# A nanobody against tail completion protein gp17

The starting design is a nanobody (VHH) whose three CDR loops lie against a helix of its target, tail completion protein gp17 from unclassified Massilia. All structures and outcomes here are computed, and none has been measured.

Target: MSVHVSVQAAVGALASGRVFPLVADEDTVVPYVVFQVVGGDPMSFISGDRPGKQERRVQFSVWAKTTLEAHAIAAQIETALCATAELQTEVLTIAVDAFDEVTKYRGARQDFYLFC

Starting design: QVQLVESGGGSVQAGGSLRLSCVASGDTDSIAMYGWFRQAPGKEREGVAALYTRSGNTYYADSVKGRFTVSLDNAKNTVYLQMNSLKPEDTALYYCAAIDIYSTRISNGSPFDYWGQGTQVTVSA

Co-folded model of the target and the binder:
Amino acid sequence: MSVHVSVQAAVGALASGRVFPLVADEDTVVPYVVFQVVGGDPMSFISGDRPGKQERRVQFSVWAKTTLEAHAIAAQIETALCATAELQTEVLTIAVDAFDEVTKYRGARQDFYLFC
Amino acid sequence: QVQLVESGGGSVQAGGSLRLSCVASGDTDSIAMYGWFRQAPGKEREGVAALYTRSGNTYYADSVKGRFTVSLDNAKNTVYLQMNSLKPEDTALYYCAAIDIYSTRISNGSPFDYWGQGTQVTVSA
């Protein structure tokens, strides 16, 4: 099952369903969520055979009018990912502040390892 | 399903301290974050501090960093806001708020589902 499908199943309803892989649609209303695979654990391929799933580093960026509202949705994402047993979620970072220079939106960014 | 009741507001001179309390009742196990907001007359409501219930991590608005501390007593389901070195600019109605891990609604740009009625803080020069 792809990263997109697994992430959408776990958190896709949050932010009024505005959860996008890689980039949001142009003019998307805040708040919204963007997620992106930013790495994985190459040691997952010890035998040279790929399992059906692997550990992936996934970065979530929440965008909102205010930073505290971005962190509120980041808290929902963290909780929902950790509650989804099949993902075997590891929280890699705290949620950190972000700022989009183009839109001027405030954000919260957090990385996880997900087994998907 | 969650009720929030604030207390501890009052009047204090600049440089003083107050501690606000917010007692949460009902289905509190589903709360992902507690937040403190404030609204001064003629101004928009602003977020002041927040606490992630899973990790215990905290967030503070720049205007209150180093002066305010948010904490949670899980045994009492009570969220505190310790406010030190108070300034007249901190005068506002302070609200406790909470967001449910299951909520998908965004209302008026806010993801917070539950709100208290507020407690007044007044800081005189």

Numbering is sequential along each chain and follows no antibody scheme. Binder F37, A50, Y59 and F112 gather around target L68. Further along the helix, binder M33 and Y52 meet target H71 and A75, while the CDR3 backbone hydrogen-bonds to target Q76. Each round makes substitutions in the best design so far.

## CDR3 and the target helix

Problem: Round 1 makes D100S, I101K and I106Y in CDR3. How does the design fare?

Solution: It ranks far worse and is dropped. The D100 backbone bonded to target Q76, I101 packed against target T79, and I106 against target A15 and P31. The variant has no reliable pose, so it is only an inference that charge or bulk suits these isoleucine sites poorly.

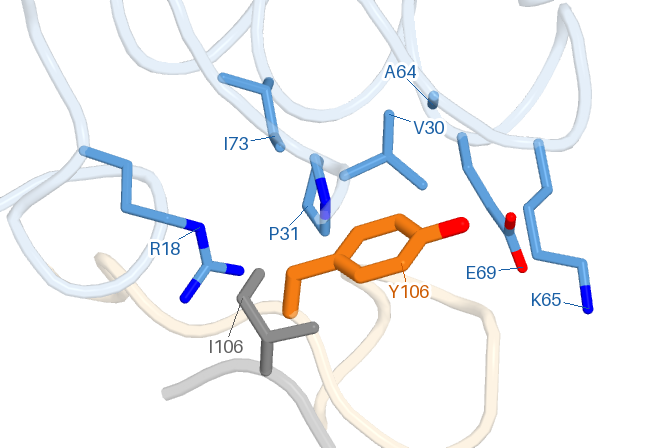
I106Y is overlaid on the earlier pose near target P31, E69 and I73, with the old side chain gray, the new one orange and target residues blue. Each close-up shows one of several predicted models, with close polar atoms joined by dashes; a bond that most other predictions lack is treated as absent in the text.

Problem: What follows from the CDR3 substitutions S103T and F112M in round 2?

Solution: The calculation strongly disfavors them, and the starting design stays. S103 gave a backbone hydrogen bond to target Q76, and F112 covered target L68 and A72. Flexible methionine may replace a flat ring poorly, but the model cannot place this variant with confidence.

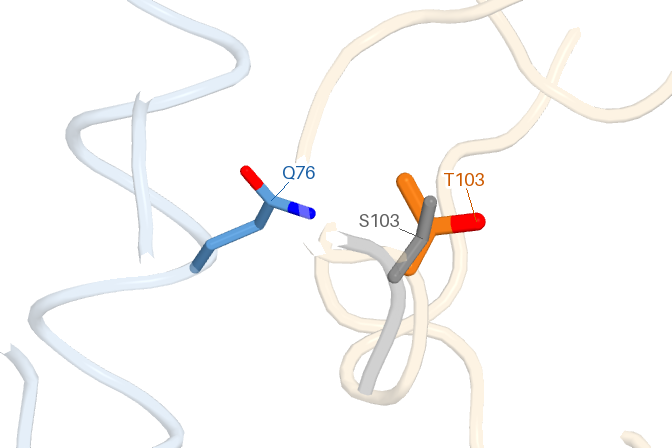
S103T is shown beside target Q76.

Problem: Round 3 combines Y59L in CDR2 with D100E and T104Y in CDR3. Where does it rank?

Solution: It ranks better, and all three are kept. Y104 gives up threonine's backbone bond to target S16 but extends the packing from target A13 to L14, plausibly through its broad ring. E100 retains the backbone bond to target Q76, while L59 keeps target H71 and releases T67 and L68. Binder Y102 also reaches target A80. No substitution can be credited alone.

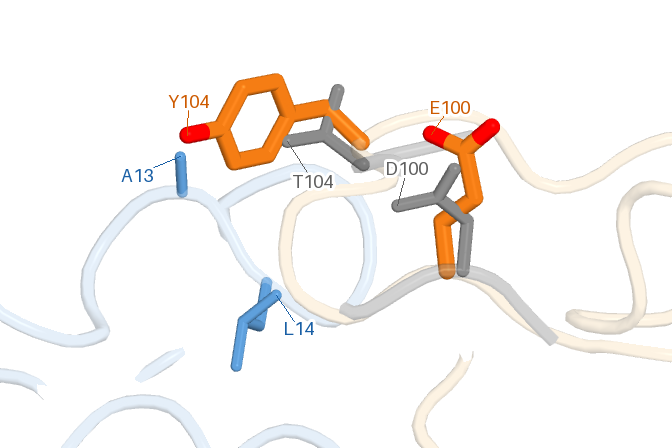
T104Y and D100E appear with target A13 and L14.

## The middle of the helix and its flanks

Problem: How do A32I in CDR1 and Y52S in CDR2 perform in round 4?

Solution: The pair underperforms in silico and is discarded. Y52 hydrogen-bonded to target H71 and lay against H71 and A75, whereas serine, probably too short, makes no lasting contact. I32 keeps target Q76 but loses A75. Binder M33 and R54 also lose packing, although CDR3 gains contacts at target A15 and S16.

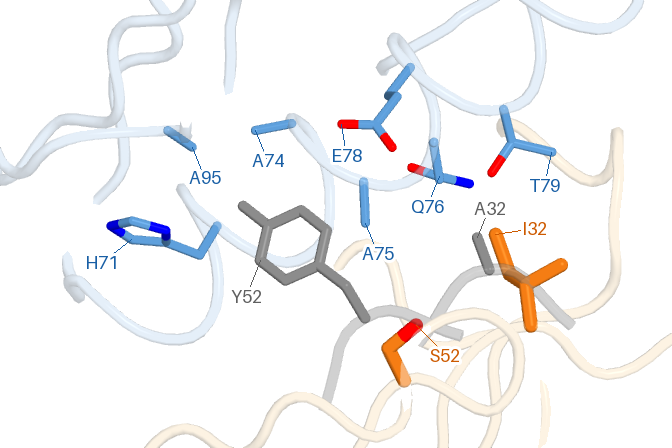
Y52S and A32I are drawn with target H71, A75 and Q76.

Problem: Round 5 places I99L and R105E in CDR3. What is the result?

Solution: They are predicted to strengthen binding, and both carry forward. L99 holds target A72 but leaves Q76, and E105 only grazes target S16, where arginine had no stable partner. Binder A32 and M33 lose some packing. The gain may lie in the framework, where binder E44 and R45 form salt bridges with target K65 and E69, respectively.

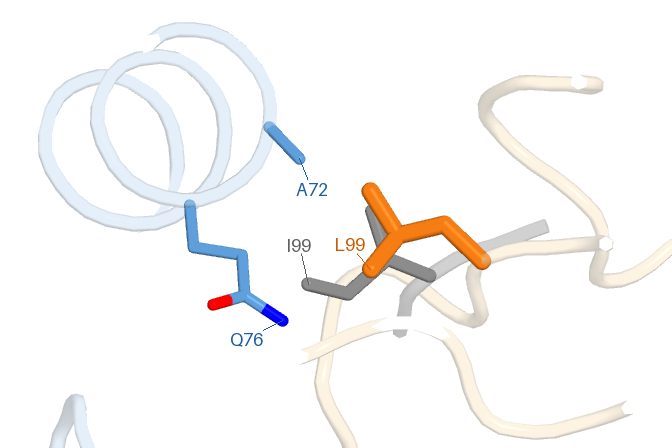
I99L is shown with target A72 and Q76.

Problem: What happens in round 6, with A50P in CDR2 and L99N in CDR3?

Solution: The variant is far inferior by the score and is set aside. A50 touched target L68 and L99 touched target A72, both nonpolar pairings. No dependable pose emerges, though proline could distort the backbone and polar asparagine is costly to bury.

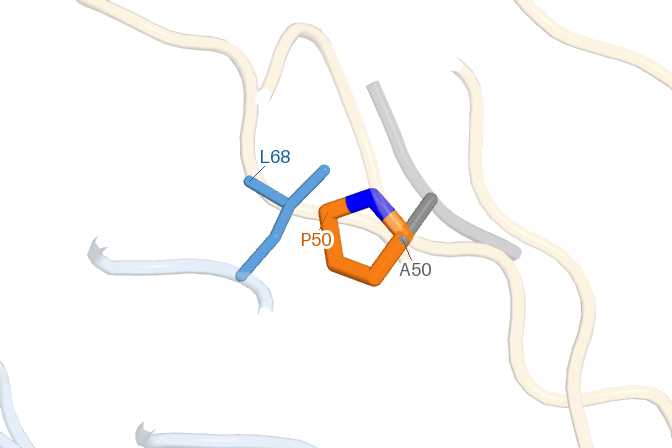
A50P is superimposed on the earlier pose beside target L68.

Problem: Round 7 tries Y52L and L59F in CDR2 with Y104E in CDR3. How do they compare?

Solution: They rank far worse and are not retained. Y52 only brushed target H71 and A75 by this stage, and L59 rested on target H71. Y104 covered target A13, L14 and Q76, with a backbone bond to S16. Trading that ring for a charge may be costly, but the new pose is uncertain.

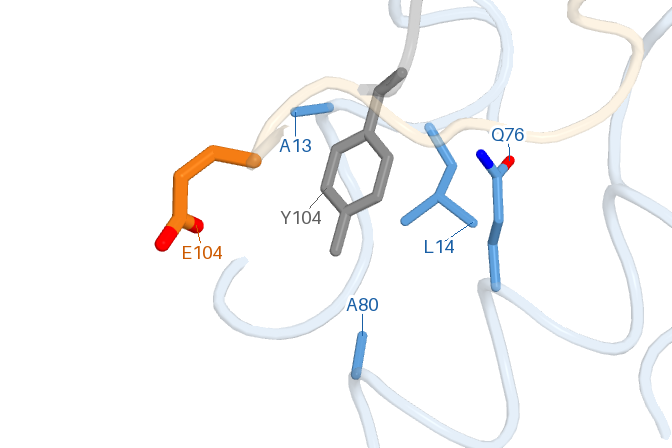
Y104E is laid onto the earlier pose near target A13, L14 and Q76.

Problem: What do M33G in CDR1 and F112H in CDR3 do in round 8?

Solution: They are predicted to weaken binding greatly and are dropped. Both original residues met target A72, and F112 also met target E69. Glycine has no side chain and histidine is more polar, so nonpolar cover probably shrinks, though no reliable pose confirms it.

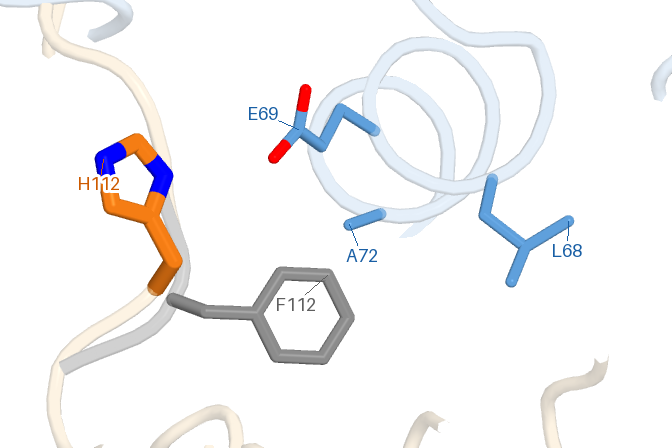
F112H is overlaid on the earlier pose with target L68, E69 and A72.

## Around the start of the helix

Problem: Round 9 makes A50L in CDR2 and G109F in CDR3. How does it fare?

Solution: It is strongly disfavored by the calculation and goes no further. A50 sat against target L68, and G109 skimmed target P31 and E69. The variant cannot be placed confidently, perhaps because these sites lack room for large side chains.

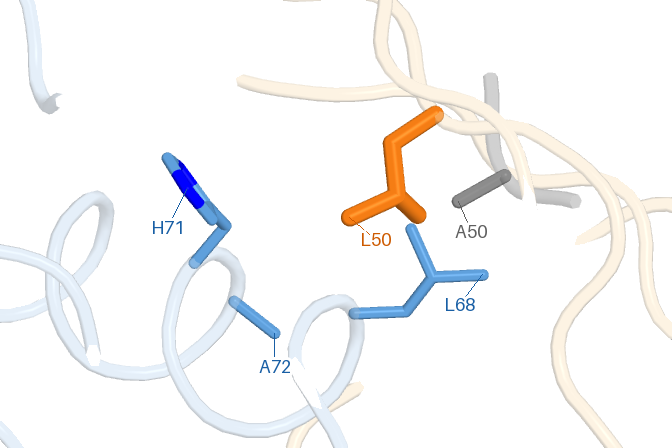
A50L appears with target L68, H71 and A72.

Problem: Where do I101L, I106L and S110V, all in CDR3, rank in round 10?

Solution: They rank far worse, and none is kept. I101 lay along target A75, Q76 and T79, I106 met target A15, S16 and P31, and S110 hydrogen-bonded to target E69. Altered branching may upset the loop's fit, but the pose is too uncertain to tell.

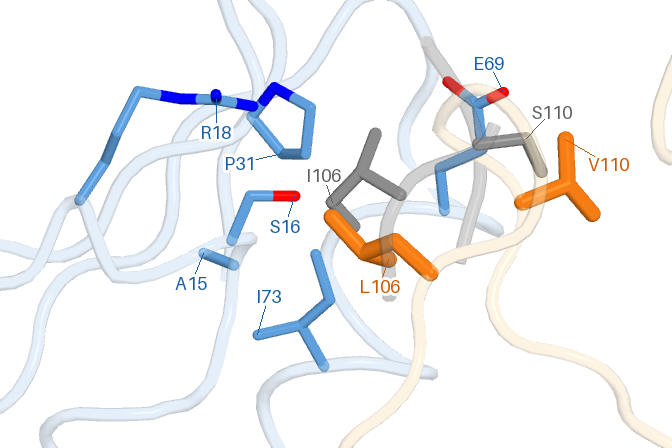
I106L and S110V are drawn with target A15, S16, P31 and E69.

Problem: Round 11 brings S110F and P111M into CDR3. What is the result?

Solution: The pair outperforms the best design so far in silico and is adopted. F110 exchanges serine's hydrogen bond to target E69 for packing against target L68, while M111 keeps target I73 and leaves E69. The pose shifts, losing the framework salt bridges but restoring binder A32 and M33 contacts along the helix. Nonpolar packing may outweigh the lost polar contacts.

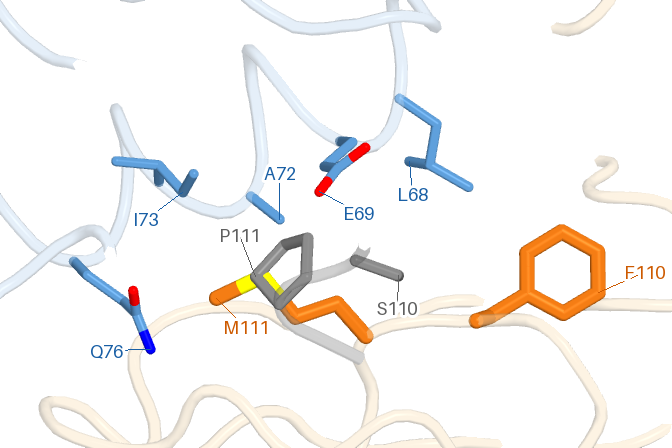
P111M and S110F are shown with target L68, E69 and I73.

## CDR3 around target Q76

Problem: How does round 12 fare with L59M in CDR2 and L99F and I101V in CDR3?

Solution: It underperforms by a wide margin in silico and is discarded. L59 contacted target H71, L99 target A72 and Q76, and I101 target T79 and A80. Phenylalanine might crowd the helix and valine fall short of it, but no trustworthy pose is available.

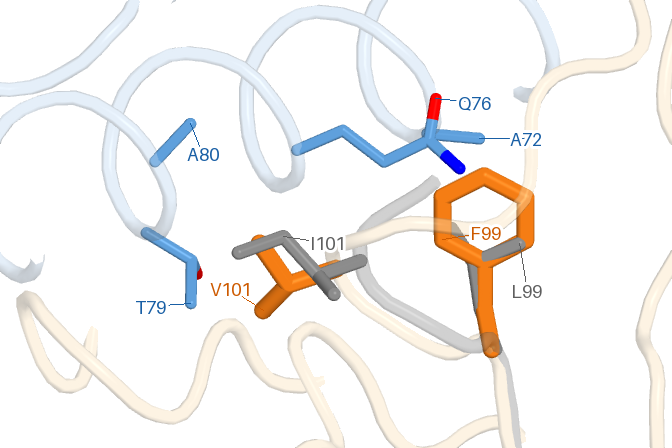
I101V and L99F are overlaid on the earlier pose near target A72, Q76, T79 and A80.

Problem: Round 13 puts I101D and S103D in CDR3. What follows?

Solution: Predicted binding weakens sharply, so both are dropped. I101 and S103 each bonded to target Q76 through the backbone. Aspartate could do so in principle, but nearby negative charges may repel each other, and it cannot supply isoleucine's nonpolar surface. The pose remains unresolved.

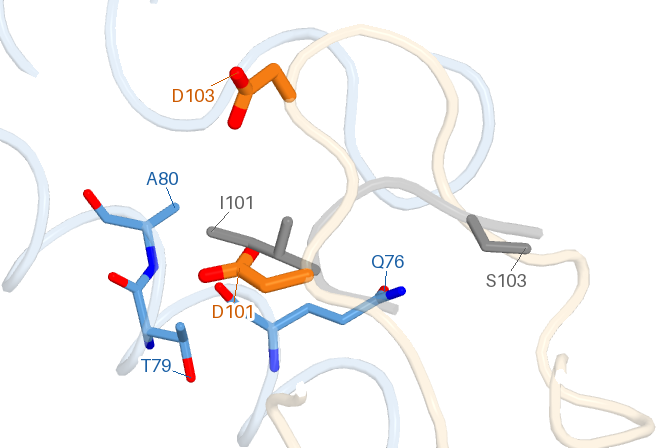
I101D and S103D are laid onto the earlier pose beside target Q76, T79 and A80.

Problem: What comes of L59S in CDR2 and I101Y in CDR3 in round 14?

Solution: By the score they are far inferior, and neither stays. Serine may lose leucine's contact with target H71, and tyrosine may not fit where isoleucine met target T79 and A80. Without a reliable pose, both explanations are tentative.

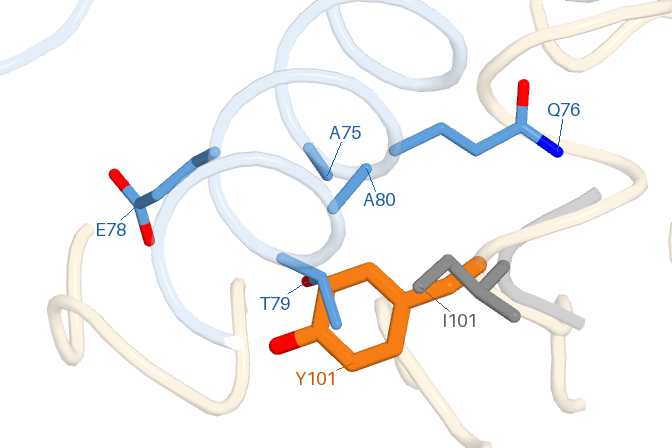
I101Y is superimposed on the earlier pose near target Q76, T79 and A80.

Problem: Round 15 makes L99V and S103Q in CDR3. Where does it rank?

Solution: It ranks worse and is set aside. Q103 preserves the backbone bond to target Q76, but the shorter V99 keeps only target Q76 and loses A72. Binder Y102 also leaves target L14 and A80, so reduced packing is a plausible cause.

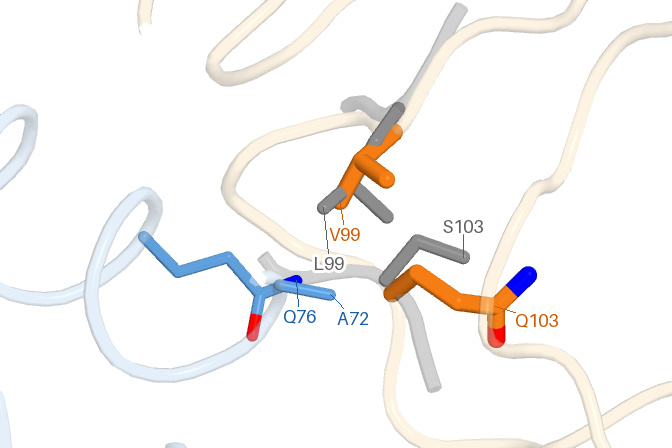
L99V and S103Q appear with target A72 and Q76.

## The patch around target L14

Problem: How do S55A in CDR2 and Y102Q and F112M in CDR3 perform in round 16?

Solution: The calculation heavily disfavors them, and they are dropped. A55 keeps its backbone bond to target E78 but lacks serine's side-chain bond. Q102 loses target L14 and A80, and M112 loses target L68. Binder Y104 loses contacts too, suggesting that the rings help seat the loop.

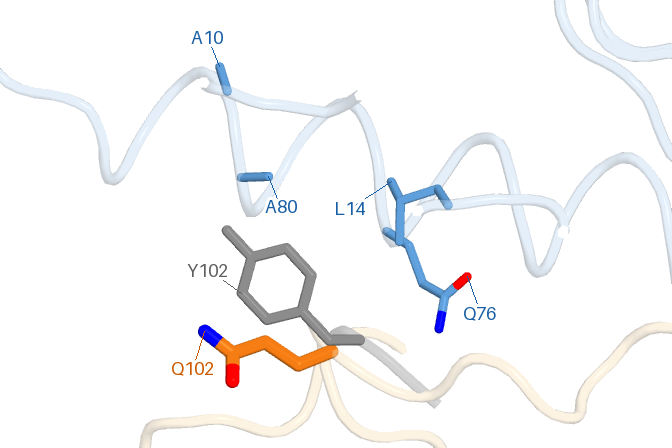
Y102Q is drawn with target A10, L14, Q76 and A80.

Problem: Round 17 tries Y104R and F110Y in CDR3. What is the result?

Solution: The variant is inferior by the score and is not kept. Y104 covered target A13, L14 and A15 and hydrogen-bonded to the backbone there, while F110 leaned on target L68. Neither replacement holds a stable contact, perhaps because each is too polar for its patch.

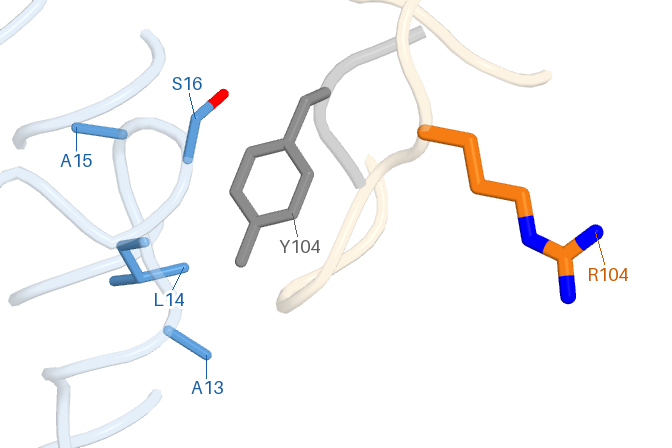
Y104R is shown with target A13, L14, A15 and S16.

Problem: What do L99I and Y104F in CDR3 do in round 18?

Solution: They are predicted to weaken binding and are discarded. F104 loses tyrosine's packing and its bonds to the backbone of target A13 and L14, suggesting that the hydroxyl anchors the ring. I99 also loses target A72, although it reached that residue in the starting design, so the cause is not isolated.

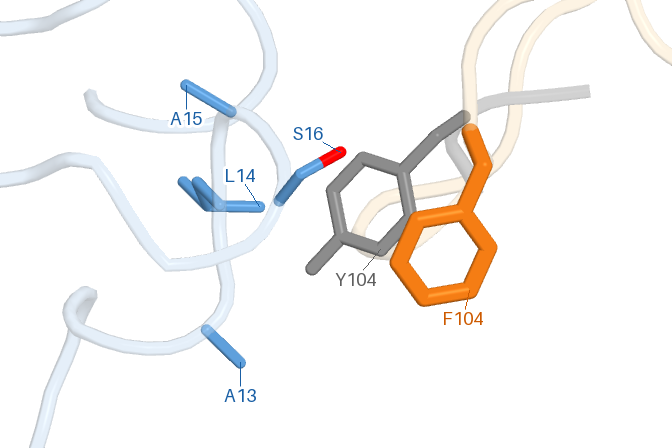
Y104F is shown with target A13, L14, A15 and S16.

## The whole interface

The overall best design comes from round 11. It carries Y59L, I99L, D100E, T104Y, R105E, S110F and P111M, ranks far better than the start, and has a confidently predicted interface.

Final design: QVQLVESGGGSVQAGGSLRLSCVASGDTDSIAMYGWFRQAPGKEREGVAALYTRSGNTLYADSVKGRFTVSLDNAKNTVYLQMNSLKPEDTALYYCAALEIYSYEISNGFMFDYWGQGTQVTVSA

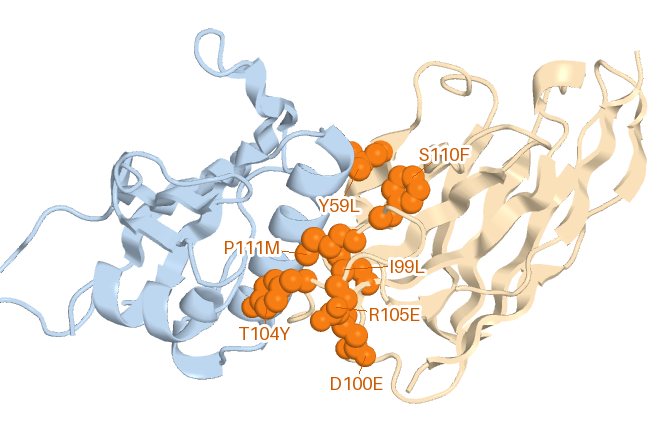
The final complex shows the target in pale blue and the binder in pale orange, with side chains changed from the start as orange spheres.

The predictions favor nonpolar cover along the target helix: binder F37, F110 and F112 around target L68, M33 and L99 over target A72, M111 at target I73, and I101 at target T79 and A80. Binder Y102 spans target L14 and A80.

They also favor well-placed hydrogen bonds. Binder tyrosines 52 and 104 both pack and bond, the former at target H71 and the latter at target A13 and L14. Binder S55 engages target E78, and the backbone of binder positions 100, 101 and 103 holds target Q76.

Because the substitutions come in groups, lessons about single positions remain inferences. The predictions disfavor designs that remove the rings at binder positions 52, 102 or 104, replace F112 or I101, or put proline or leucine at position 50. Even modest substitutions such as L99V and Y104F appear in lower-ranked designs, so side-chain reach and hydroxyl groups seem worth preserving.